Side-chain swaps in a nanobody against ribosomal protein eL18

Our starting design was a nanobody of 121 residues, with all three of its binding loops set against the archaeal large ribosomal subunit protein eL18. Every structure and every verdict on binding here came from a computed prediction of the interface, and nothing was measured.

The target sequence: MTRRNDKSNPRLAELIRLLKQTSRENEVEIWSDIASRLEKSRKNYAEVNVSKINRYAQEGETLIVPGKVLGSGVVEAGVTVAALSFSDAAVSKITEAKGQCISIEQLLSQNPKGSRTRILR

The starting nanobody: EVQLVESGGRLVRTGGSLRLSCAASGRNVSILNMGWFRQAPGKEREVVAAIIAFGDKRWHADFVKGRFTISRDNAKNTVYLQMNSLKPEDTAVYYCAAGLITGDGALKYYWGQGTQVTVSS

Here is the predicted structure of the unmutated complex.
């Protein structure tokens, strides 16, 4: 019986495992929700432009994109965004707005209780 | 908590090369979002280059692309900025920065004290 994720990417496989573990240990459902999304086919992963990030950003909140952040549009808010990956344009625009691009792995390790986080897809 | 110490800034001639170092303590640079910023007199601080933890995405601003290269040495817990083909407009104080999520979910930046780079005509 396969309860292990089948991702060929070792980084993604380990991230899914850690998300499930952290969700159980901290009794926080956001991590298991992200794990479920990442277990699906890559065609179902989020692709979110900075314009959507700007529209949904709230002060003190970290947005989690279970997928890739793209650089279309404008972002003016200094927001922290966690994702699997970022385009060059997305990193430039978010950073110039005094926000931060981080990995989901970093967010998970440093904020395991999921305080002030929200999924954006 | 992270402490960052920059070094290597000095006076160089136009066309010259220089390598900046950022020694980190308190946390491993491999799991942190690390970046280089610069601030010229009378101007706002601007991002020069970054490494996103996990996934190893490196990013360079367009105004330094092809000339500057960010790198990381995990064994020495140090981040570098190799600067080639220097121009007078590269004159600035260069800062190393690390992004960290605190236990309550808040974003906190850690900054070094800066190192002066001066490019003469």
């Amino acid at each position: 019986m396969t309860r292990r994720n089948d991702k060929s990417n070792p980084r993604l496989a380990e991230l899914i495992r850690l998300l499930k573990q952290t969700s159980r240990e901290n009794e926080v459902e956001i991590w298991s929700d992200i794990a479920s999304r990442l277990e699906k086919s890559r065609k179902n992963y989020a692709e979110v432009n900075v314009s959507k990030i700007n529209r949904y950003a709230q002060e003190g909140e970290t947005l989690i994109v279970p997928g890739k952040v793209l650089g279309s549009g404008v972002v003016e808010a200094g927001v922290t965004v966690a994702a699997l990956s970022f385009s060059d344009a997305a990193v430039s625009k978010i950073t110039e707005a005094k926000g931060q691009c981080i990995s989901i792995e970093q967010l998970l390790s440093q904020n395991p209780k999921g305080s002030r986080t929200r999924i954006l897809r | 908590e992270v402490q960052l110490v920059e070094s290597g800034g000095r006076l160089v001639r136009t066309g010259g090369s220089l390598r900046l170092s950022c020694a980190a303590s308190g946390r491993n640079v491999s799991i942190l979002n690390m970046g280089w910023f610069r601030q010229a007199p009378g101007k706002e601080r601007e991002v020069v280059a970054a490494i996103i933890a996990f996934g190893d995405k490196r990013w360079h601003a367009d105004f330094v692309k092809g000339r500057f290269t960010i790198s990381r040495d995990n064994a020495k817990n140090t981040v570098y900025l190799q600067m080639n083909s220097l121009k007078p407009e590269d004159t600035a104080v260069y800062y190393c920065a690390a992004g960290l999520i605190t236990g309550d979910g808040a974003l906190k930046y850690y900054w070094g004290q800066g190192t002066q780079v001066t490019v003469s005509s």

Residues are numbered sequentially along each chain, without an antibody scheme. The nanobody straddled the target strand running from Gln100 to Ser103. CDR1 hydrogen-bonded to that strand, CDR2 reached across to target Phe86 and Val91, and CDR3 lay along the helix carrying target Gln106 and Gln110. Each mutant was made from the best design so far, which I'll call the incumbent.

We began with K57Y+I101M. Binder Lys57 formed a salt bridge with target Asp88, while binder Ile101 nestled against target Ile102, Leu107 and Asn111. The binder bearing these swaps was predicted to underperform the incumbent. It could not be placed reliably on the target, so neither swap could be singled out, and the starting design stayed.

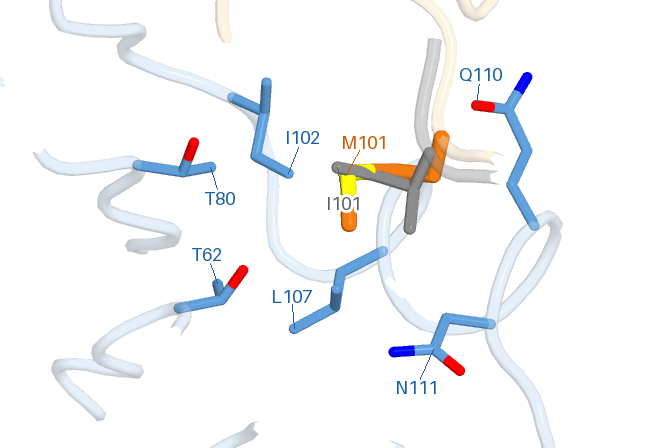
I101M beside target Ile102, Leu107, Gln110 and Asn111, with the old side chain gray, the new one orange and target residues blue. Only one of the repeated predictions is pictured each time, with dashes for its possible hydrogen bonds; the text counts only contacts that most of the models share.

Next came I52P+G103A. Binder Ile52 rested on target Phe86 and Ile102, and binder Gly103 only grazed target Gln110, Asn111 and Ser115. Grafting this pair onto the incumbent greatly loosened its predicted grip. No trustworthy arrangement emerged. Proline removes a backbone hydrogen-bond donor and may have distorted CDR2, though the alanine could also have contributed.

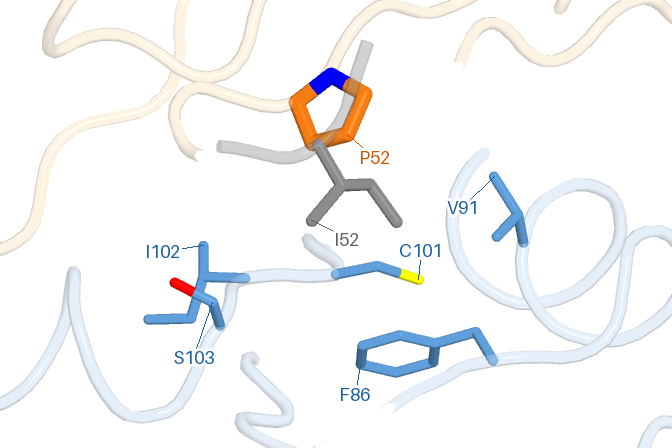
I52P among target Phe86, Val91 and Ile102.

I52L+G99M changed that same isoleucine along with binder Gly99, whose backbone hydrogen-bonded to target Gln106. Computed binding strength was higher than for the incumbent, and both swaps were carried forward. Leu52 now leaned on target Val91 and Cys101. Met99 kept the backbone bond and laid its side chain over target Gln100 and Ile102, plausibly filling space that glycine had left empty, although this mutant alone could not divide the credit.

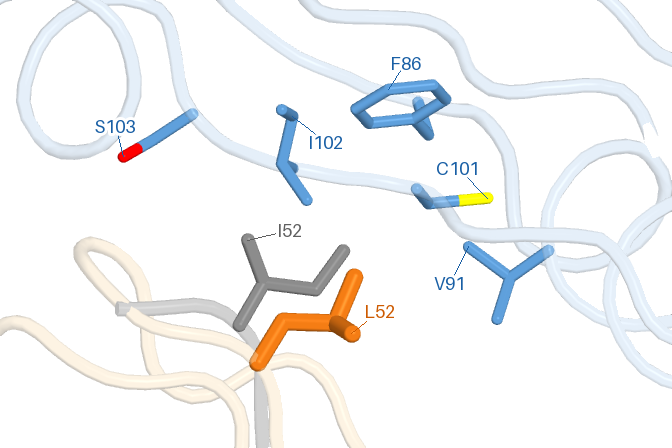
I52L with target Phe86, Val91, Cys101 and Ile102.

In L32H+M99Q, the swaps fell on binder Leu32, at the fringe of target Gln106 and Gln110, and on the methionine covering target Gln100 and Ile102. All told, this mutant was predicted to bind far more weakly. His32 gained a hydrogen bond to target Gln110, but Gln99 retained only the contact with target Gln100. A polar amide may have been a poor partner for the target's greasy Ile102.

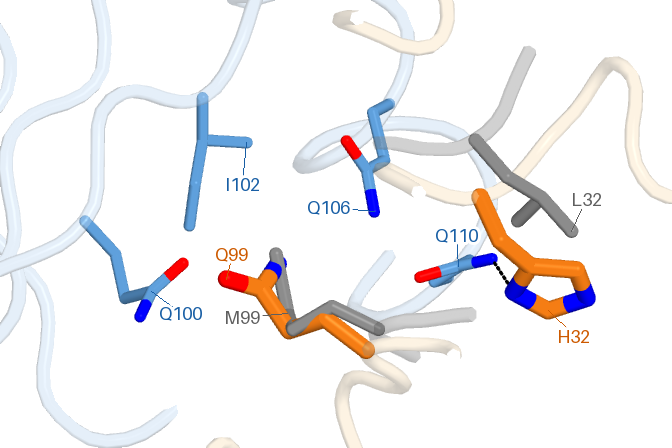
M99Q and L32H facing target Gln100, Ile102, Gln106 and Gln110.

N33Y+F54M replaced binder Asn33, hydrogen-bonded to the backbone of target Cys101, and binder Phe54, which lay against target Arg11, Ser103 and Glu105. In this mutant, the modelled interaction was severely weakened. Its position was uncertain, but a tyrosine would probably struggle to fit where a short amide had reached the target's backbone, and losing the phenyl ring may have added to the cost.

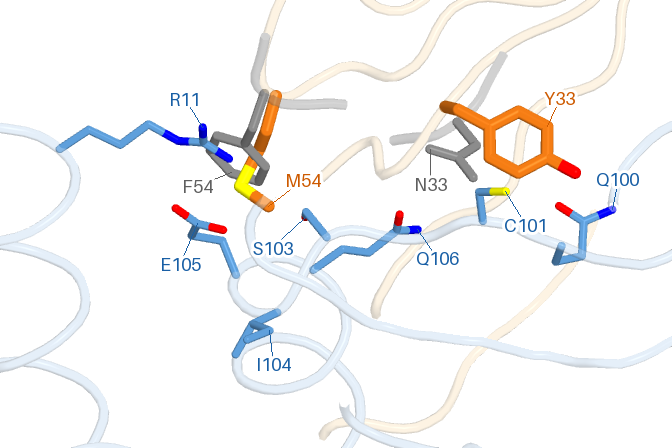
F54M and N33Y laid onto the earlier design's pose, near target Arg11, Cys101, Ser103 and Glu105.

Then came I101V+Y109L. Binder Ile101 touched target Gln106, Leu107 and Gln110, and binder Tyr109 hydrogen-bonded to target Gln100. The binder bearing them fell far short of the incumbent in the prediction. Val101 kept a backbone bond to target Gln110 and still met target Leu107, whereas Leu109 found no lasting partner. That made the lost tyrosine a reasonable suspect, without clearing the valine.

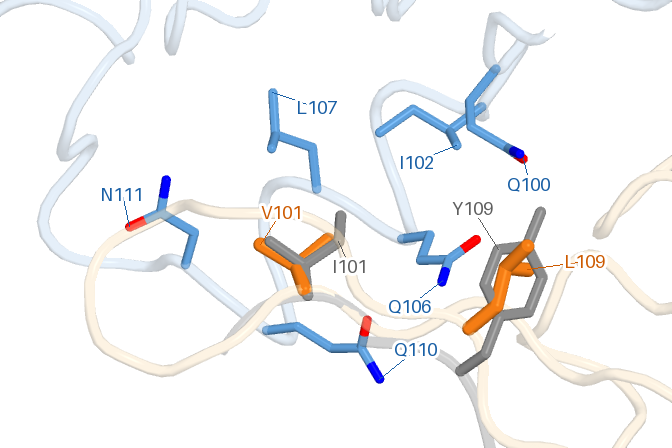
I101V and Y109L with target Gln100, Leu107, Gln110 and Asn111.

N33D was a single swap at the binder asparagine bonded to the backbone of target Cys101. Putting it into the incumbent sharply loosened the computed grip, and left no dependable pose. Aspartate has nearly the same shape as asparagine, but it is charged and its side chain cannot donate a hydrogen bond. The likely lesson was that this site needed a neutral donor.

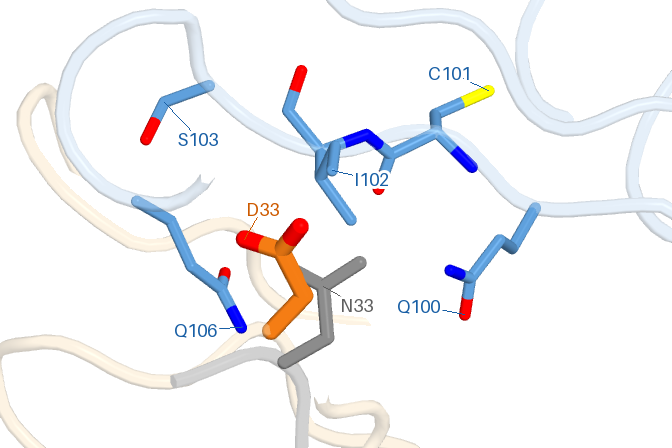
N33D beside target Gln100, Cys101 and Ile102.

R27L+Y109H altered binder Arg27, which just brushed target Gln110, and the tyrosine bonded to target Gln100. Predicted binding strength came out lower than for the incumbent. Neither new side chain held a steady contact, and binder Leu52, Phe54 and Ile101 each lost a packing partner, though a few contacts formed as well. Histidine may have been too short to replace the tyrosine's bond.

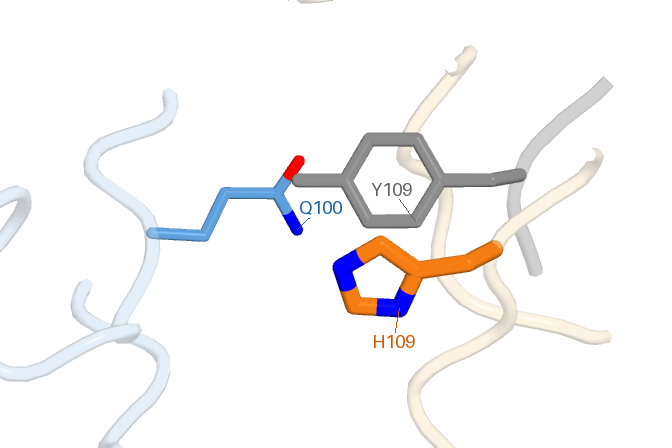
Y109H and target Gln100.

G55L put a side chain on binder Gly55, which had scarcely reached target Arg11. Overall, the mutant was expected to bind more strongly, and it became the incumbent. Leu55 settled against target Phe86, Ile102 and Ser103, and neighbouring binder Phe54 picked up target Gln106. The added packing may have helped, but so may simply replacing a flexible glycine in the loop.

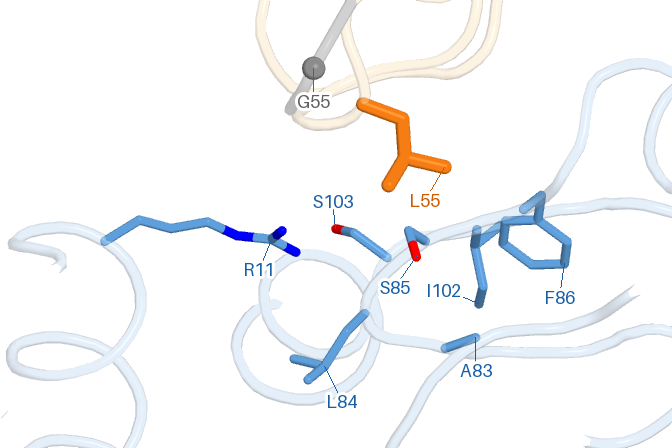
G55L among target Arg11, Phe86, Ile102 and Ser103.

In W59L+I101V, the binder's original tryptophan covered target Val91, Ser92 and Thr95 and hydrogen-bonded to the serine, while its isoleucine met target Leu107 and Asn111. The predicted interaction was weakened. Leu59 reached target Asp88, Val91 and Ser92 but made no hydrogen bond, and Val101 shifted its packing to target Thr80. Both smaller side chains probably covered their helices less well.

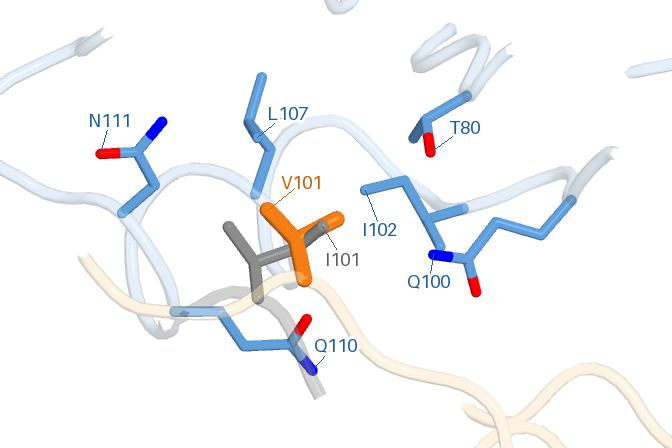
I101V near target Thr80, Leu107, Gln110 and Asn111.

L55E exchanged the binder leucine lying on target Phe86, Ile102 and Ser103. The binder bearing it performed about like the incumbent in the calculation, so leucine stayed. Glu55 had no persistent contact, while binder Phe54 moved onto target Phe86. Either that rearrangement compensated, or the earlier gain owed more to removing glycine than to leucine's packing.

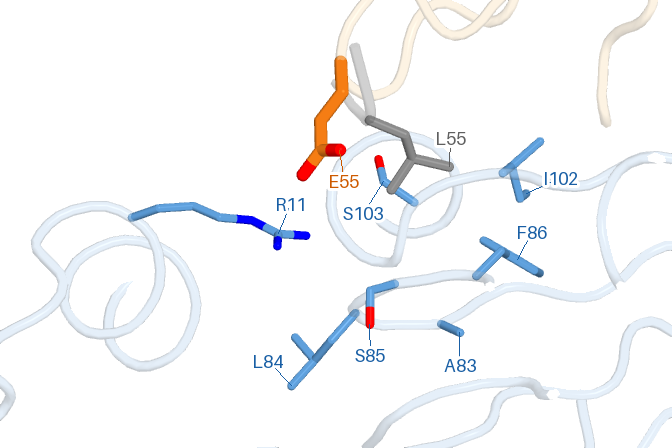
L55E with target Phe86, Ile102 and Ser103.

L52N+M99N changed binder Leu52, then resting on target Val91, and binder Met99, resting on target Gln100. Grafting in the two asparagines loosened the modelled grip a great deal. Yet both made hydrogen bonds, Asn52 to the backbone of target Cys101 and Asn99 to target Gln100. Polar groups must shed water to enter an interface, and these bonds presumably did not repay that cost and the lost hydrophobic contact.

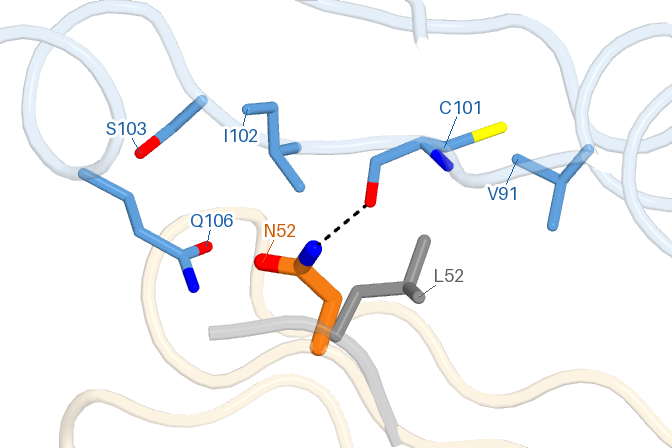
L52N beside target Val91, Cys101 and Ile102.

F54Y+T102S involved the binder ring lying across target Ser103, Glu105 and Gln106, and binder Thr102, in glancing contact with target Gln110 and Asn111. Predicted binding strength seemed level with the incumbent's, and neither swap was kept. Both new residues reproduced the old contacts, suggesting that position 54 had room for a hydroxyl on its ring.

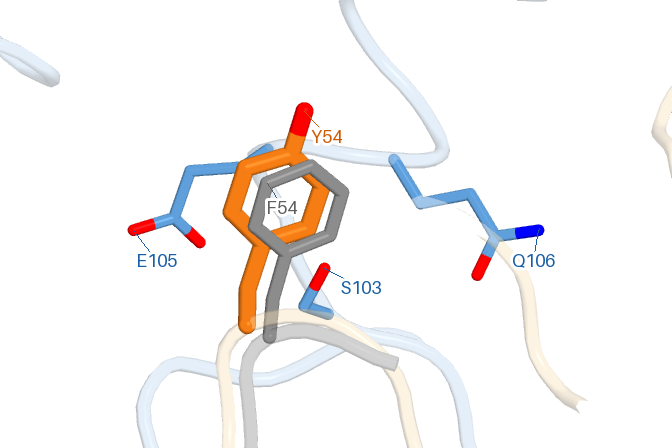
F54Y against target Ser103, Glu105 and Gln106.

M99G returned the binder methionine on target Gln100 to its original glycine. On balance, this mutant was computed to bind more weakly. Gly99 only skimmed target Gln106, and binder Leu55 lost touch with target Ile102. Because the swap came alone, it showed that the methionine contributed in its own right, probably by covering the target strand.

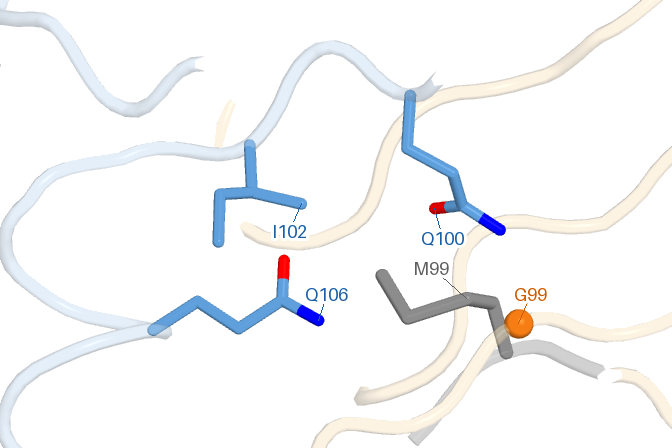
M99G with target Gln100, Ile102 and Gln106.

N33V+T102S replaced binder Asn33, now bonded to both target Gln100 and the Cys101 backbone, and the threonine hovering by target Gln110 and Asn111. Here the predicted interaction was greatly weakened. Val33 touched target Gln100 but made neither bond, and Ser102 remained peripheral. Since the serine had appeared in a neutral mutant, the lost asparagine was the likelier cause.

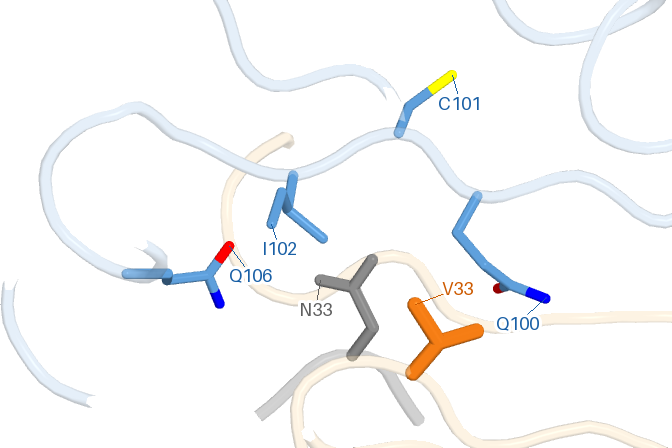
N33V near target Gln100, Cys101 and Gln106.

F54K put lysine in place of the binder ring on target Ser103, Glu105 and Gln106. The binder bearing it was predicted to underperform the incumbent by a wide margin, and had no well-defined placement. Lysine might in principle have paired with target Glu105, but a flexible, charged chain apparently could not stand in for a flat aromatic surface.

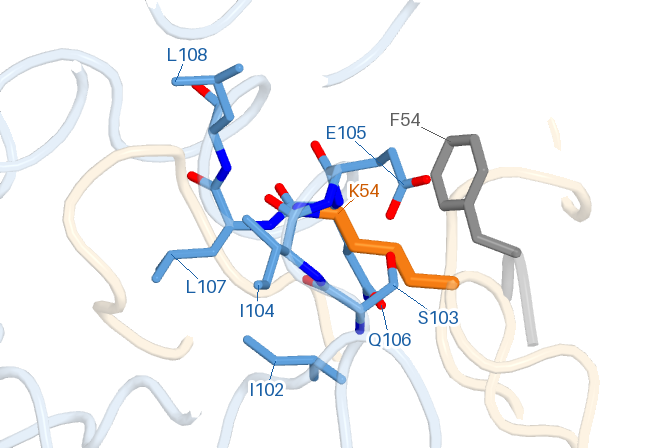
F54K laid onto the earlier design's pose, beside target Ser103, Glu105 and Gln106.

I31D+K57T changed binder Ile31, at the edge of target Gln106 and Gln110, and binder Lys57, which bonded to the backbone of target Phe86 and paired with target Asp88. Grafting these onto the incumbent greatly improved its predicted grip, and both were kept. Asp31 stayed marginal and Thr57 merely grazed target Val91. Elsewhere, binder Asn33 gained a backbone bond to target Gln106, and binder Leu52 traded target Val91 for Phe86 and Cys101. The loops may have settled better, but the new side chains' own contacts did not explain the gain.

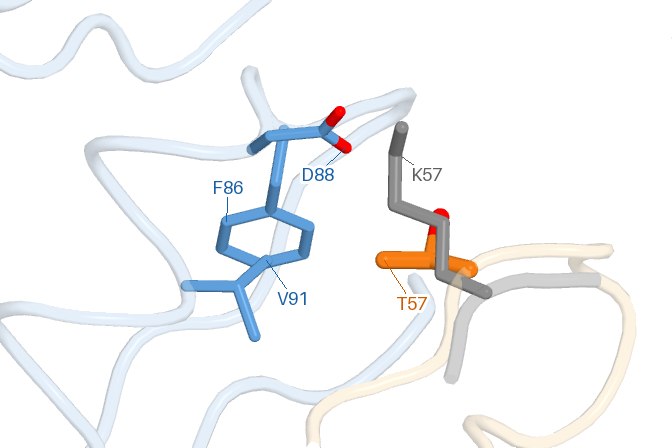
K57T with target Phe86, Asp88 and Val91.

That mutant was the best design overall. It carried I31D+I52L+G55L+K57T+G99M, had a confidently modelled interface, and was predicted to bind far better than the start.

Its sequence: EVQLVESGGRLVRTGGSLRLSCAASGRNVSDLNMGWFRQAPGKEREVVAAILAFLDTRWHADFVKGRFTISRDNAKNTVYLQMNSLKPEDTAVYYCAAMLITGDGALKYYWGQGTQVTVSS

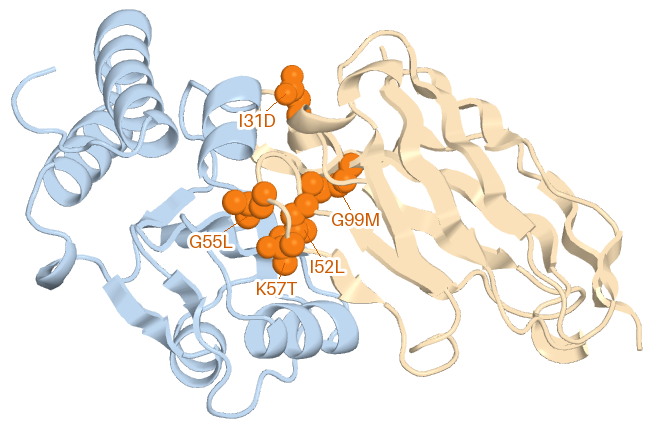
The whole final complex, with the target pale blue, the binder pale orange and the side chains that differ from the start as orange spheres.

So what did this target want from a binder? At the central strand, the predictions favored a precise hydrogen bond with hydrophobic cover around it. Binder Asn33 supplied the bond to the backbone of target Cys101, and every mutant that replaced it fared far worse. Binder Leu52 and Met99 supplied the cover, with only the methionine tested alone.

Around that core, the predictions favored an aromatic ring at binder position 54, either phenylalanine or tyrosine, against target Glu105 and Gln106. They also favored keeping binder Trp59 and Ile101 on their respective target helices, and binder Tyr109 within reach of target Gln100, although that evidence came from paired swaps. Binder position 55 accepted leucine or glutamate, with leucine preferred to glycine. Binder Asp31 and Thr57 were favored as a pair, and the salt bridge to target Asp88 was dispensable in that setting.

The predictions argued against lysine at binder position 54 and glycine at 99 and, less directly, against proline or asparagine at 52 and polar amides at 99. On this surface, mutants that gave up hydrophobic side chains at the core were predicted to bind worse even when they gained hydrogen bonds.